# Side-chain replacements in a minibinder against a Terrisporobacter DUF6809 family protein

The target is a DUF6809 family protein from Terrisporobacter, possibly one domain of it.

Target sequence: MKTLEFRIKGFAINRVEDAGQLVAGDDSEYRKEGKLISSLMDEIKELLPKEKKYLIDNLDEHSGSQNSIMEIEMYKQGFKDGFKFNNFLDR

Starting binder: SDAAVLRVALEVGGFIRGSLLSGKVRDEEAIVSFVMAAAREDERIAEVLLADVRAIQEHFPEELSPESKRLADRLVSELERHLEELERAR

The two are predicted to dock like this:
């Protein structure tokens, strides 16, 4: 049986993904910028020597990871704010 | 911008979850007003927030206090009404 902490983490990830689908669909400016970035990385990768191409793969992975971290942290900050709001005694 | 809309949706969605799972509802009217102000900024925010409340009701029913259950029901009603009004205005 999954722990409450694990359920909460999985729930947060799912909510972030759902929000992204609803707000930043395929025709969004957000997705258009993402496609432009990917295209630029592909072009740079083709210019690199074969033994250096992994640097672009690593950049892509870390850029994606950074974006995901920020989105999840925004959701977690909201969670903390809501929790604090309702547990603030007489202030 | 799409990024700003997503940011608001994520922060307010998290706020709803924190409020509903805190065990107390300090000021239901203030929470509803805050959530609905965000929902009125963009229809997509309203859609995300409604989905968030419904998901909490489905996945954490035993963790909701009676106050939180009432707040969740009210948020669903307000968000659904708002989205219905937008649908009719189209």
């Amino acid at each position: 049986m999954k722990t409450l902490e694990f359920r909460i983490k999985g729930f947060a990830i799912n909510r972030v993904e759902d929000a992204g689908q609803l707000v930043a669909g395929d025709d969004s400016e957000y997705r258009k910028e993402g496609k432009l970035i990917s295209s630029l990385m592909d072009e740079i990768k083709e210019l690199l020597p074969k033994e250096k191409k992994y640097l672009i793969d690593n950049l892509d992975e870390h850029s994606g990871s950074q974006n995901s971290i920020m989105e999840i942290e925004m959701y977690k900050q909201g969670f903390k704010d809501g929790f604090k709001f309702n547990n603030f005694l007489d202030r | 911008s799409d990024a700003a809309v997503l940011r608001v949706a994520l922060e307010v969605g998290g706020f709803i979850r924190g409020s509903l799972l805190s065990g107390k509802v300090r000021d239901e009217e203030a929470i509803v007003s805050f959530v609905m102000a965000a929902a009125r900024e963009d229809e997509r925010i309203a859609e995300v927030l409604l989905a968030d409340v419904r998901a909490i009701q489905e996945h954490f029913p035993e963790e909701l206090s009676p106050e939180s259950k009432r707040l969740a029901d009210r948020l669903v009603s307000e968000l659904e009404r708002h989205l219905e009004e937008l649908e009719r205005a189209r």

All structures and binding outcomes here are computed predictions, not measurements.

## L10V, A30D and I56Q

The first variant changes binder L10 in helix 1, A30 in helix 2 and I56 in helix 3. Their original contacts are unknown, because the starting design has no reliable placement on the target. Predicted affinity decreases. The variant's placement is also uncertain, so contacts cannot explain the result, and the start remains the working design.

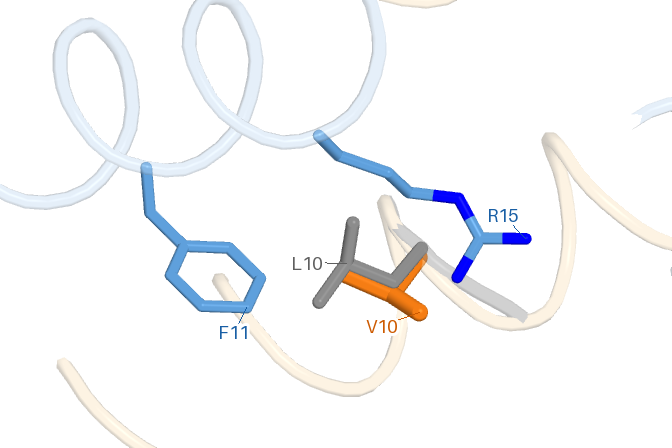
Binder L10V near target F11 and R15, with the old binder overlaid on the new pose, the old side chain gray, the new one orange and target residues blue. In every panel, a dashed line is a polar contact in that particular model; only those that persist from model to model count as bonds in the text.

## F15I

Binder F15 in helix 1, also without known contacts, trades its aromatic ring for a branched isoleucine. Predicted affinity decreases, and F15 stays. With neither design convincingly docked, no structural reason can be given.

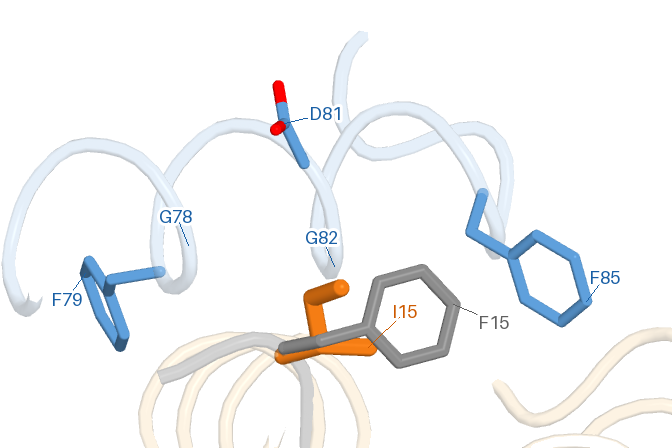
Binder F15I beside target G78, F79, D81, G82 and F85.

## R44S, E47R and F60L

These replacements all lie in binder helix 3, where the old residues have no established partners. Predicted affinity increases greatly, and this becomes the working design.

The binder now has a defined placement: S44 rests against target V23, R47 grazes target L22, and L60 meets target F11. Leucine may fit against that ring better than a second phenylalanine does, but this variant alone cannot divide the credit.

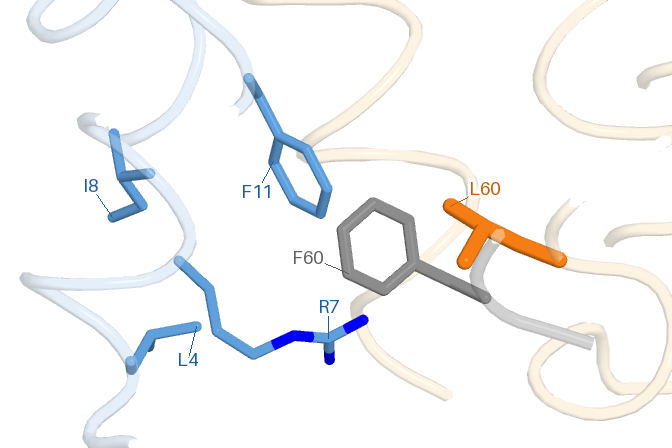
Binder F60L among target L4, R7, I8 and F11.

## E11F, F15K and R26S

In binder helix 1, E11 touches target M74 and sits near the like-charged D81. Binder F15 lies against target D81, G82 and F85, with a backbone hydrogen bond to G78. Binder R26, in a loop, contacts and hydrogen-bonds to target F85 and N86.

Replacing all three brings a large decrease in predicted affinity, and the placement becomes unreliable. Stripping two side chains away from target F85 is a possible cause, though no replacement is isolated.

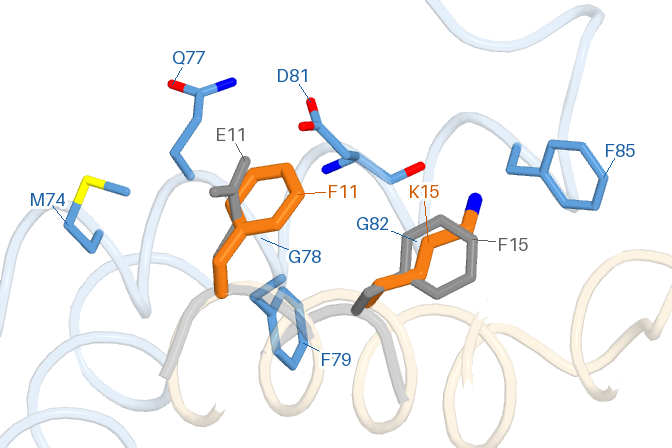
Binder F15K and E11F, overlaid on the earlier pose, near target M74, D81, G82 and F85.

## S22E, D27E and S44N

Binder S22 in helix 1 touches target F83 and has a backbone hydrogen bond to N87. The binder's loop residue D27 contacts target F85, and its S44 contacts target V23. Predicted affinity decreases sharply. No dependable complex remains to inspect, but longer acidic side chains may sit poorly beside the target's phenylalanines.

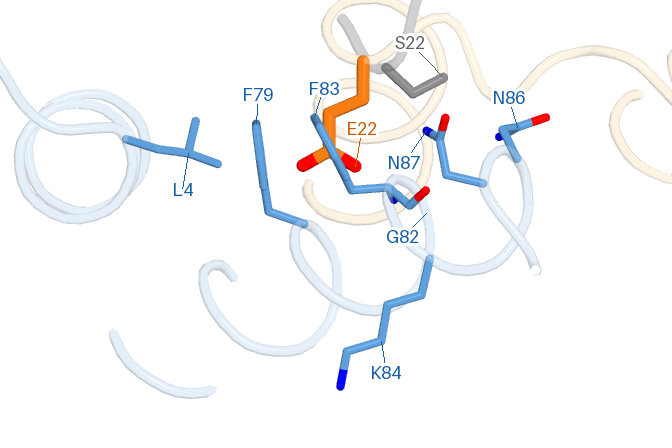
Binder S22E, overlaid on the earlier pose, near target F83, N86 and N87.

## L60F

Binder L60, which leans on target F11, returns to phenylalanine while S44 and R47 stay. The result is a large decrease in predicted affinity and an uncertain placement. This isolates leucine as necessary for the earlier gain. Both residues are hydrophobic, so the difference is probably shape: a broad, rigid ring may not fit here.

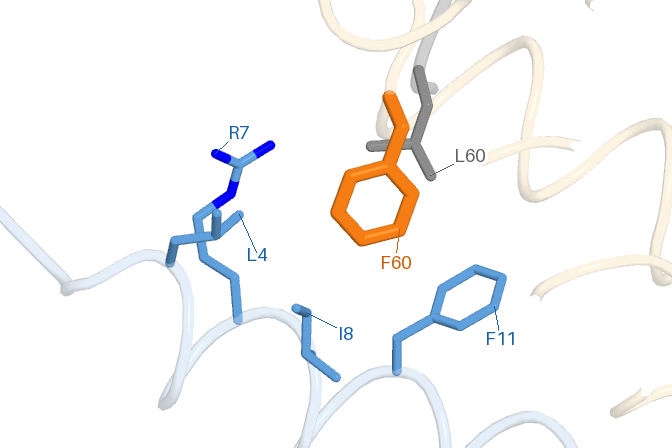
Binder L60F among target L4, R7, I8 and F11.

## L60R

The same binder leucine, against target F11, now becomes arginine. Predicted affinity decreases steeply, and the docking is again unreliable. Arginine would put a charge at a nonpolar contact, near the positive target R7. Together with the phenylalanine result, this suggests the site needs a moderately sized hydrophobic side chain.

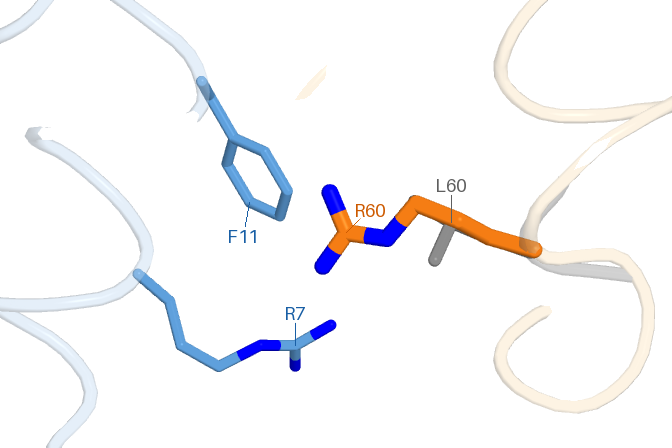
Binder L60R, overlaid on the earlier pose, beside target R7 and F11.

## F15T, L21H and S44Y

Binder F15 covers target D81, G82 and F85, binder L21 in helix 1 contacts target F11 and F79, and binder S44 meets target V23. Predicted affinity decreases greatly, leaving no trustworthy placement. Threonine and histidine may weaken the nonpolar face of helix 1, although the tyrosine could also contribute.

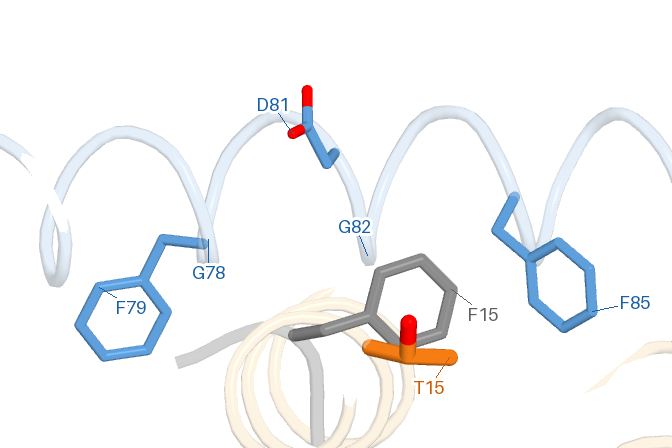
Binder F15T beside target G78, F79, D81, G82 and F85.

## E11F, F15K and R26D

This variant again replaces binder E11, beside target M74, and F15, beside target G82 and F85. Binder R26, which holds target F85 and N86, becomes aspartate. A large decrease in predicted affinity follows, with no settled placement. Serine and aspartate at position 26 fare alike, so the cause could be the missing arginine, the shared replacements or both.

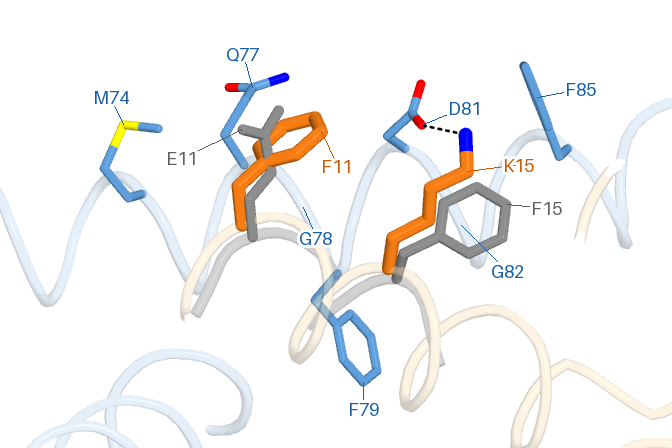
Binder F15K and E11F near target M74, D81, G82 and F85.

## R17L

Binder R17 in helix 1 lies against target F11 and F79 and hydrogen-bonds to Y75, but it is also close to the positive target R15. With leucine here, predicted affinity increases, and the variant becomes the working design.

Binder L17 nestles against target F11, Y75 and F79. Elsewhere, binder L10 gains target M74, binder L21 gains target I8, and binder A55 gains target F11, while binder E11 no longer sits close to target D81. Matching an aromatic patch and removing repulsion probably outweigh the lost hydrogen bond.

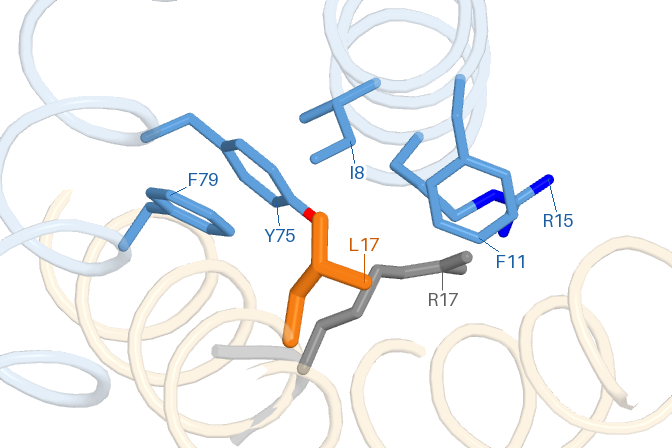
Binder R17L among target I8, F11, R15, Y75 and F79.

## D2M

At the start of helix 1, binder D2 touches target S28 and Y30 and hydrogen-bonds to the backbone of E29 and Y30. Predicted affinity is essentially unchanged, so D2 stays. Methionine contacts target V23 and Y30, apparently exchanging hydrogen bonds for nonpolar contact of similar worth.

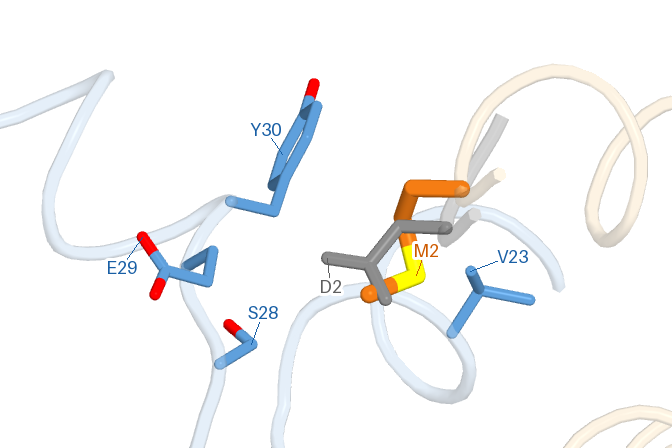
Binder D2M near target V23, S28, E29 and Y30.

## L6I, S22R and V48M

Binder L6 in helix 1 contacts target A19, V23 and E71. Binder S22 meets target F83 and N87, and binder V48 in helix 3 sits against target A19 and L22. Predicted affinity decreases sharply.

Binder I6 now touches target V23 and Y30, binder R22 leaves target F83 and forms a salt bridge with D90, and binder M48 adds target R15 and D18. However, binder L10 loses target M74, binder S19 loses its hydrogen bond to target N86, and binder R26 no longer rests on target F85. The new contacts may come at the expense of the surrounding fit.

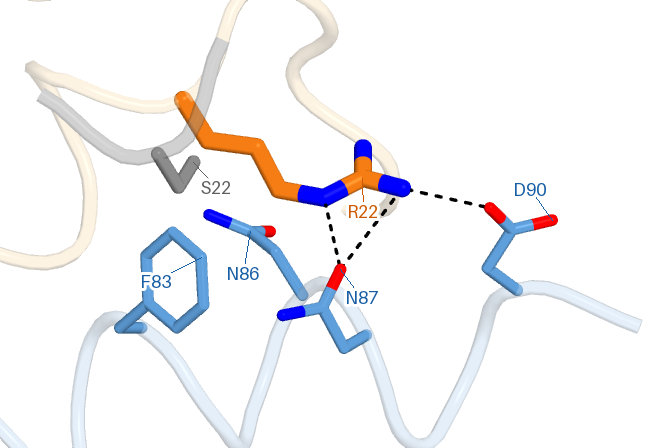
Binder S22R near target F83, N86, N87 and D90.

## L10I, S22D and A51K

Binder L10 contacts target V16, E71 and M74, binder S22 meets target F83 and N87, and binder A51 in helix 3 only brushes target R15 and D18. This combination decreases predicted affinity.

Binder I10 adds target Y75, and binder K51 forms a salt bridge with target D18, but binder D22 lacks the hydrogen bond to target N87. Binder S19 and R26 again lose their holds on target N86 and F85, respectively, which may cost more than a salt bridge returns.

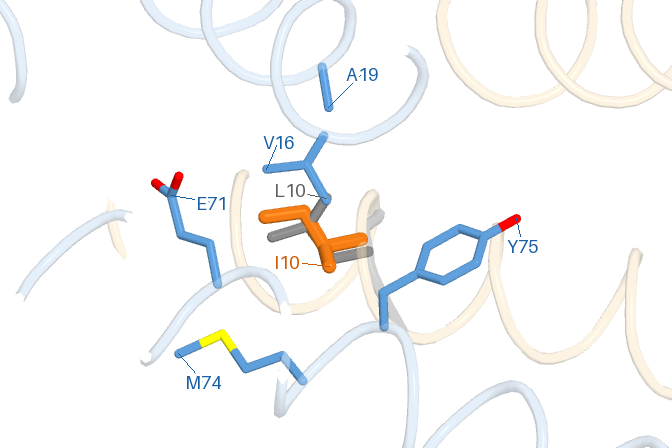
Binder L10I among target V16, A19, E71, M74 and Y75.

## G14F, F15Y and L21F

In helix 1, binder G14 and F15 make backbone-to-backbone hydrogen bonds with target F79 and G78, respectively, and binder L21 touches target I8. Predicted affinity decreases greatly, and the binder can no longer be placed reliably. All three replacements add bulk. Losing glycine where the backbones approach so closely is a likely problem, but it is not tested alone.

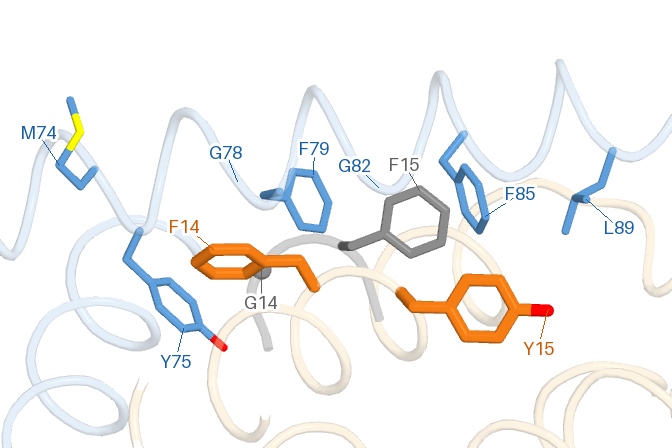
Binder F15Y and G14F near target Y75, G78, F79, G82 and F85.

## F15K, S19A and D52E

Binder F15 lies over target D81, G82 and F85, and binder S19 in helix 1 hydrogen-bonds to target N86. In helix 3, binder D52 forms a salt bridge with target R15. Predicted affinity stays about level, and the working design is retained.

Binder K15 keeps the backbone bond to target G78 but loses F85, and binder A19 bonds to target N86 through its backbone. Binder E52 keeps the salt bridge and adds a hydrogen bond to target Y75, while binder S22 and R26 lose hydrogen bonds. Gains and losses may cancel. Lysine is tolerated at position 15 in this setting, so it need not explain the earlier decreases.

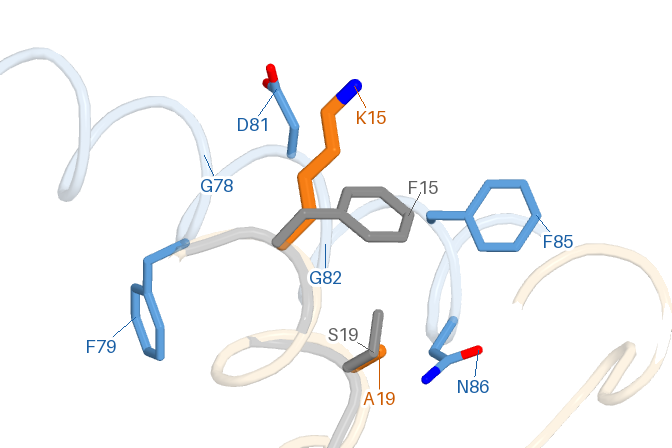
Binder F15K and S19A near target G78, D81, G82, F85 and N86.

## D2M, S44R and A55L

Binder D2 engages target S28, E29 and Y30. In helix 3, binder S44 touches target V23, and binder A55 touches target F11 and R15. Predicted affinity increases, and all three replacements enter the working design.

Binder M2 contacts target V23, D27 and Y30. Binder R44 stretches across target L22, V23 and D26 and hydrogen-bonds to the V23 backbone, while binder L55 brings a larger side chain to alanine's partners. Since D2M alone is neutral, the gain probably involves R44, L55 or the combination. Arginine is also the starting residue at position 44, so serine there is dispensable.

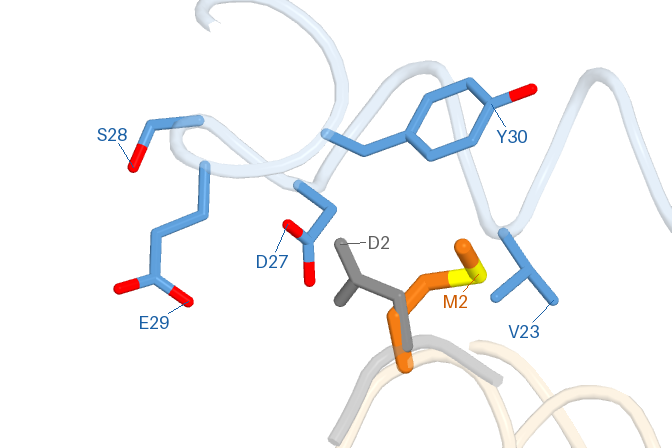
Binder D2M near target V23, D27, S28, E29 and Y30.

## G13A, R26K and A51S

Binder G13 in helix 1 grazes target Y75, and binder A51 grazes target R15. Binder R26 contacts target F85 and N86 and hydrogen-bonds to the F85 backbone. Predicted affinity decreases, so the variant is set aside.

Binder A13 meets target Y75 more fully, and binder S51 remains marginal. Binder K26 keeps its neighbours but loses the bond to target F85, and binder K24 loses target N87. A looser loop may contribute, though the same F85 bond disappears without net cost in the F15K, S19A and D52E variant.

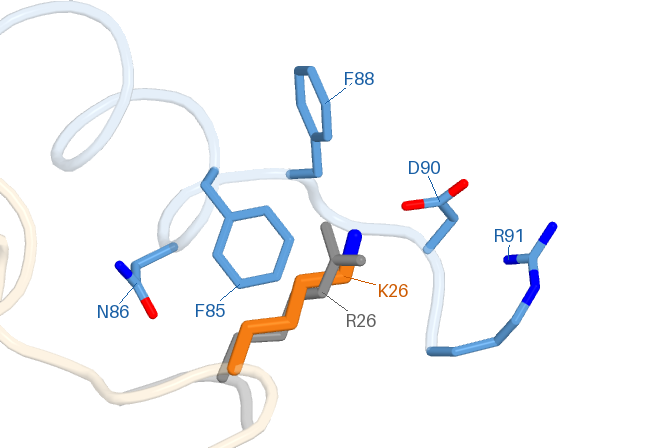
Binder R26K near target F85, N86, F88, D90 and R91.

## The final design and what the target wants

The best design overall comes from the D2M, S44R and A55L variant. It differs from the start by D2M, R17L, E47R, A55L and F60L, and has much higher predicted affinity and a confidently modelled interface.

Final sequence: SMAAVLRVALEVGGFILGSLLSGKVRDEEAIVSFVMAAAREDERIARVLLADVRLIQEHLPEELSPESKRLADRLVSELERHLEELERAR

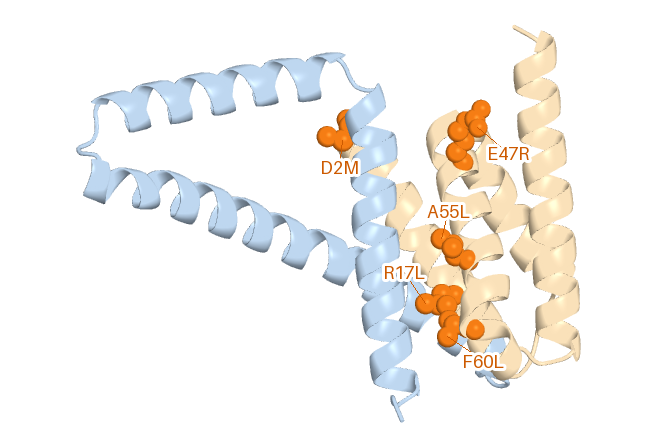
The final complex, with the target pale blue, the binder pale orange and side chains that differ from the start as orange spheres.

The predictions most clearly favor leucine against the target's aromatic patch: binder L60 at target F11, and binder L17 at target F11, Y75 and F79. Single replacements support both. Arginine is disfavored at either position, as is phenylalanine at 60.

The remaining preferences rest largely on combined replacements and modelled contacts. They favor leucine at binder 55, an acidic residue at 52 facing target R15, and coverage of target A19, L22 and V23 by binder L6, V48 and the long R44. Binder position 2 accepts aspartate or methionine.

Along target G78 to N87, the predictions favor keeping binder G14 for close backbone approach, a small S22, and R26 against target F85. Variants that add bulk or charge at binder 14 or 22 fare poorly, and new salt bridges do not rescue predicted affinity when this region's contacts are disturbed.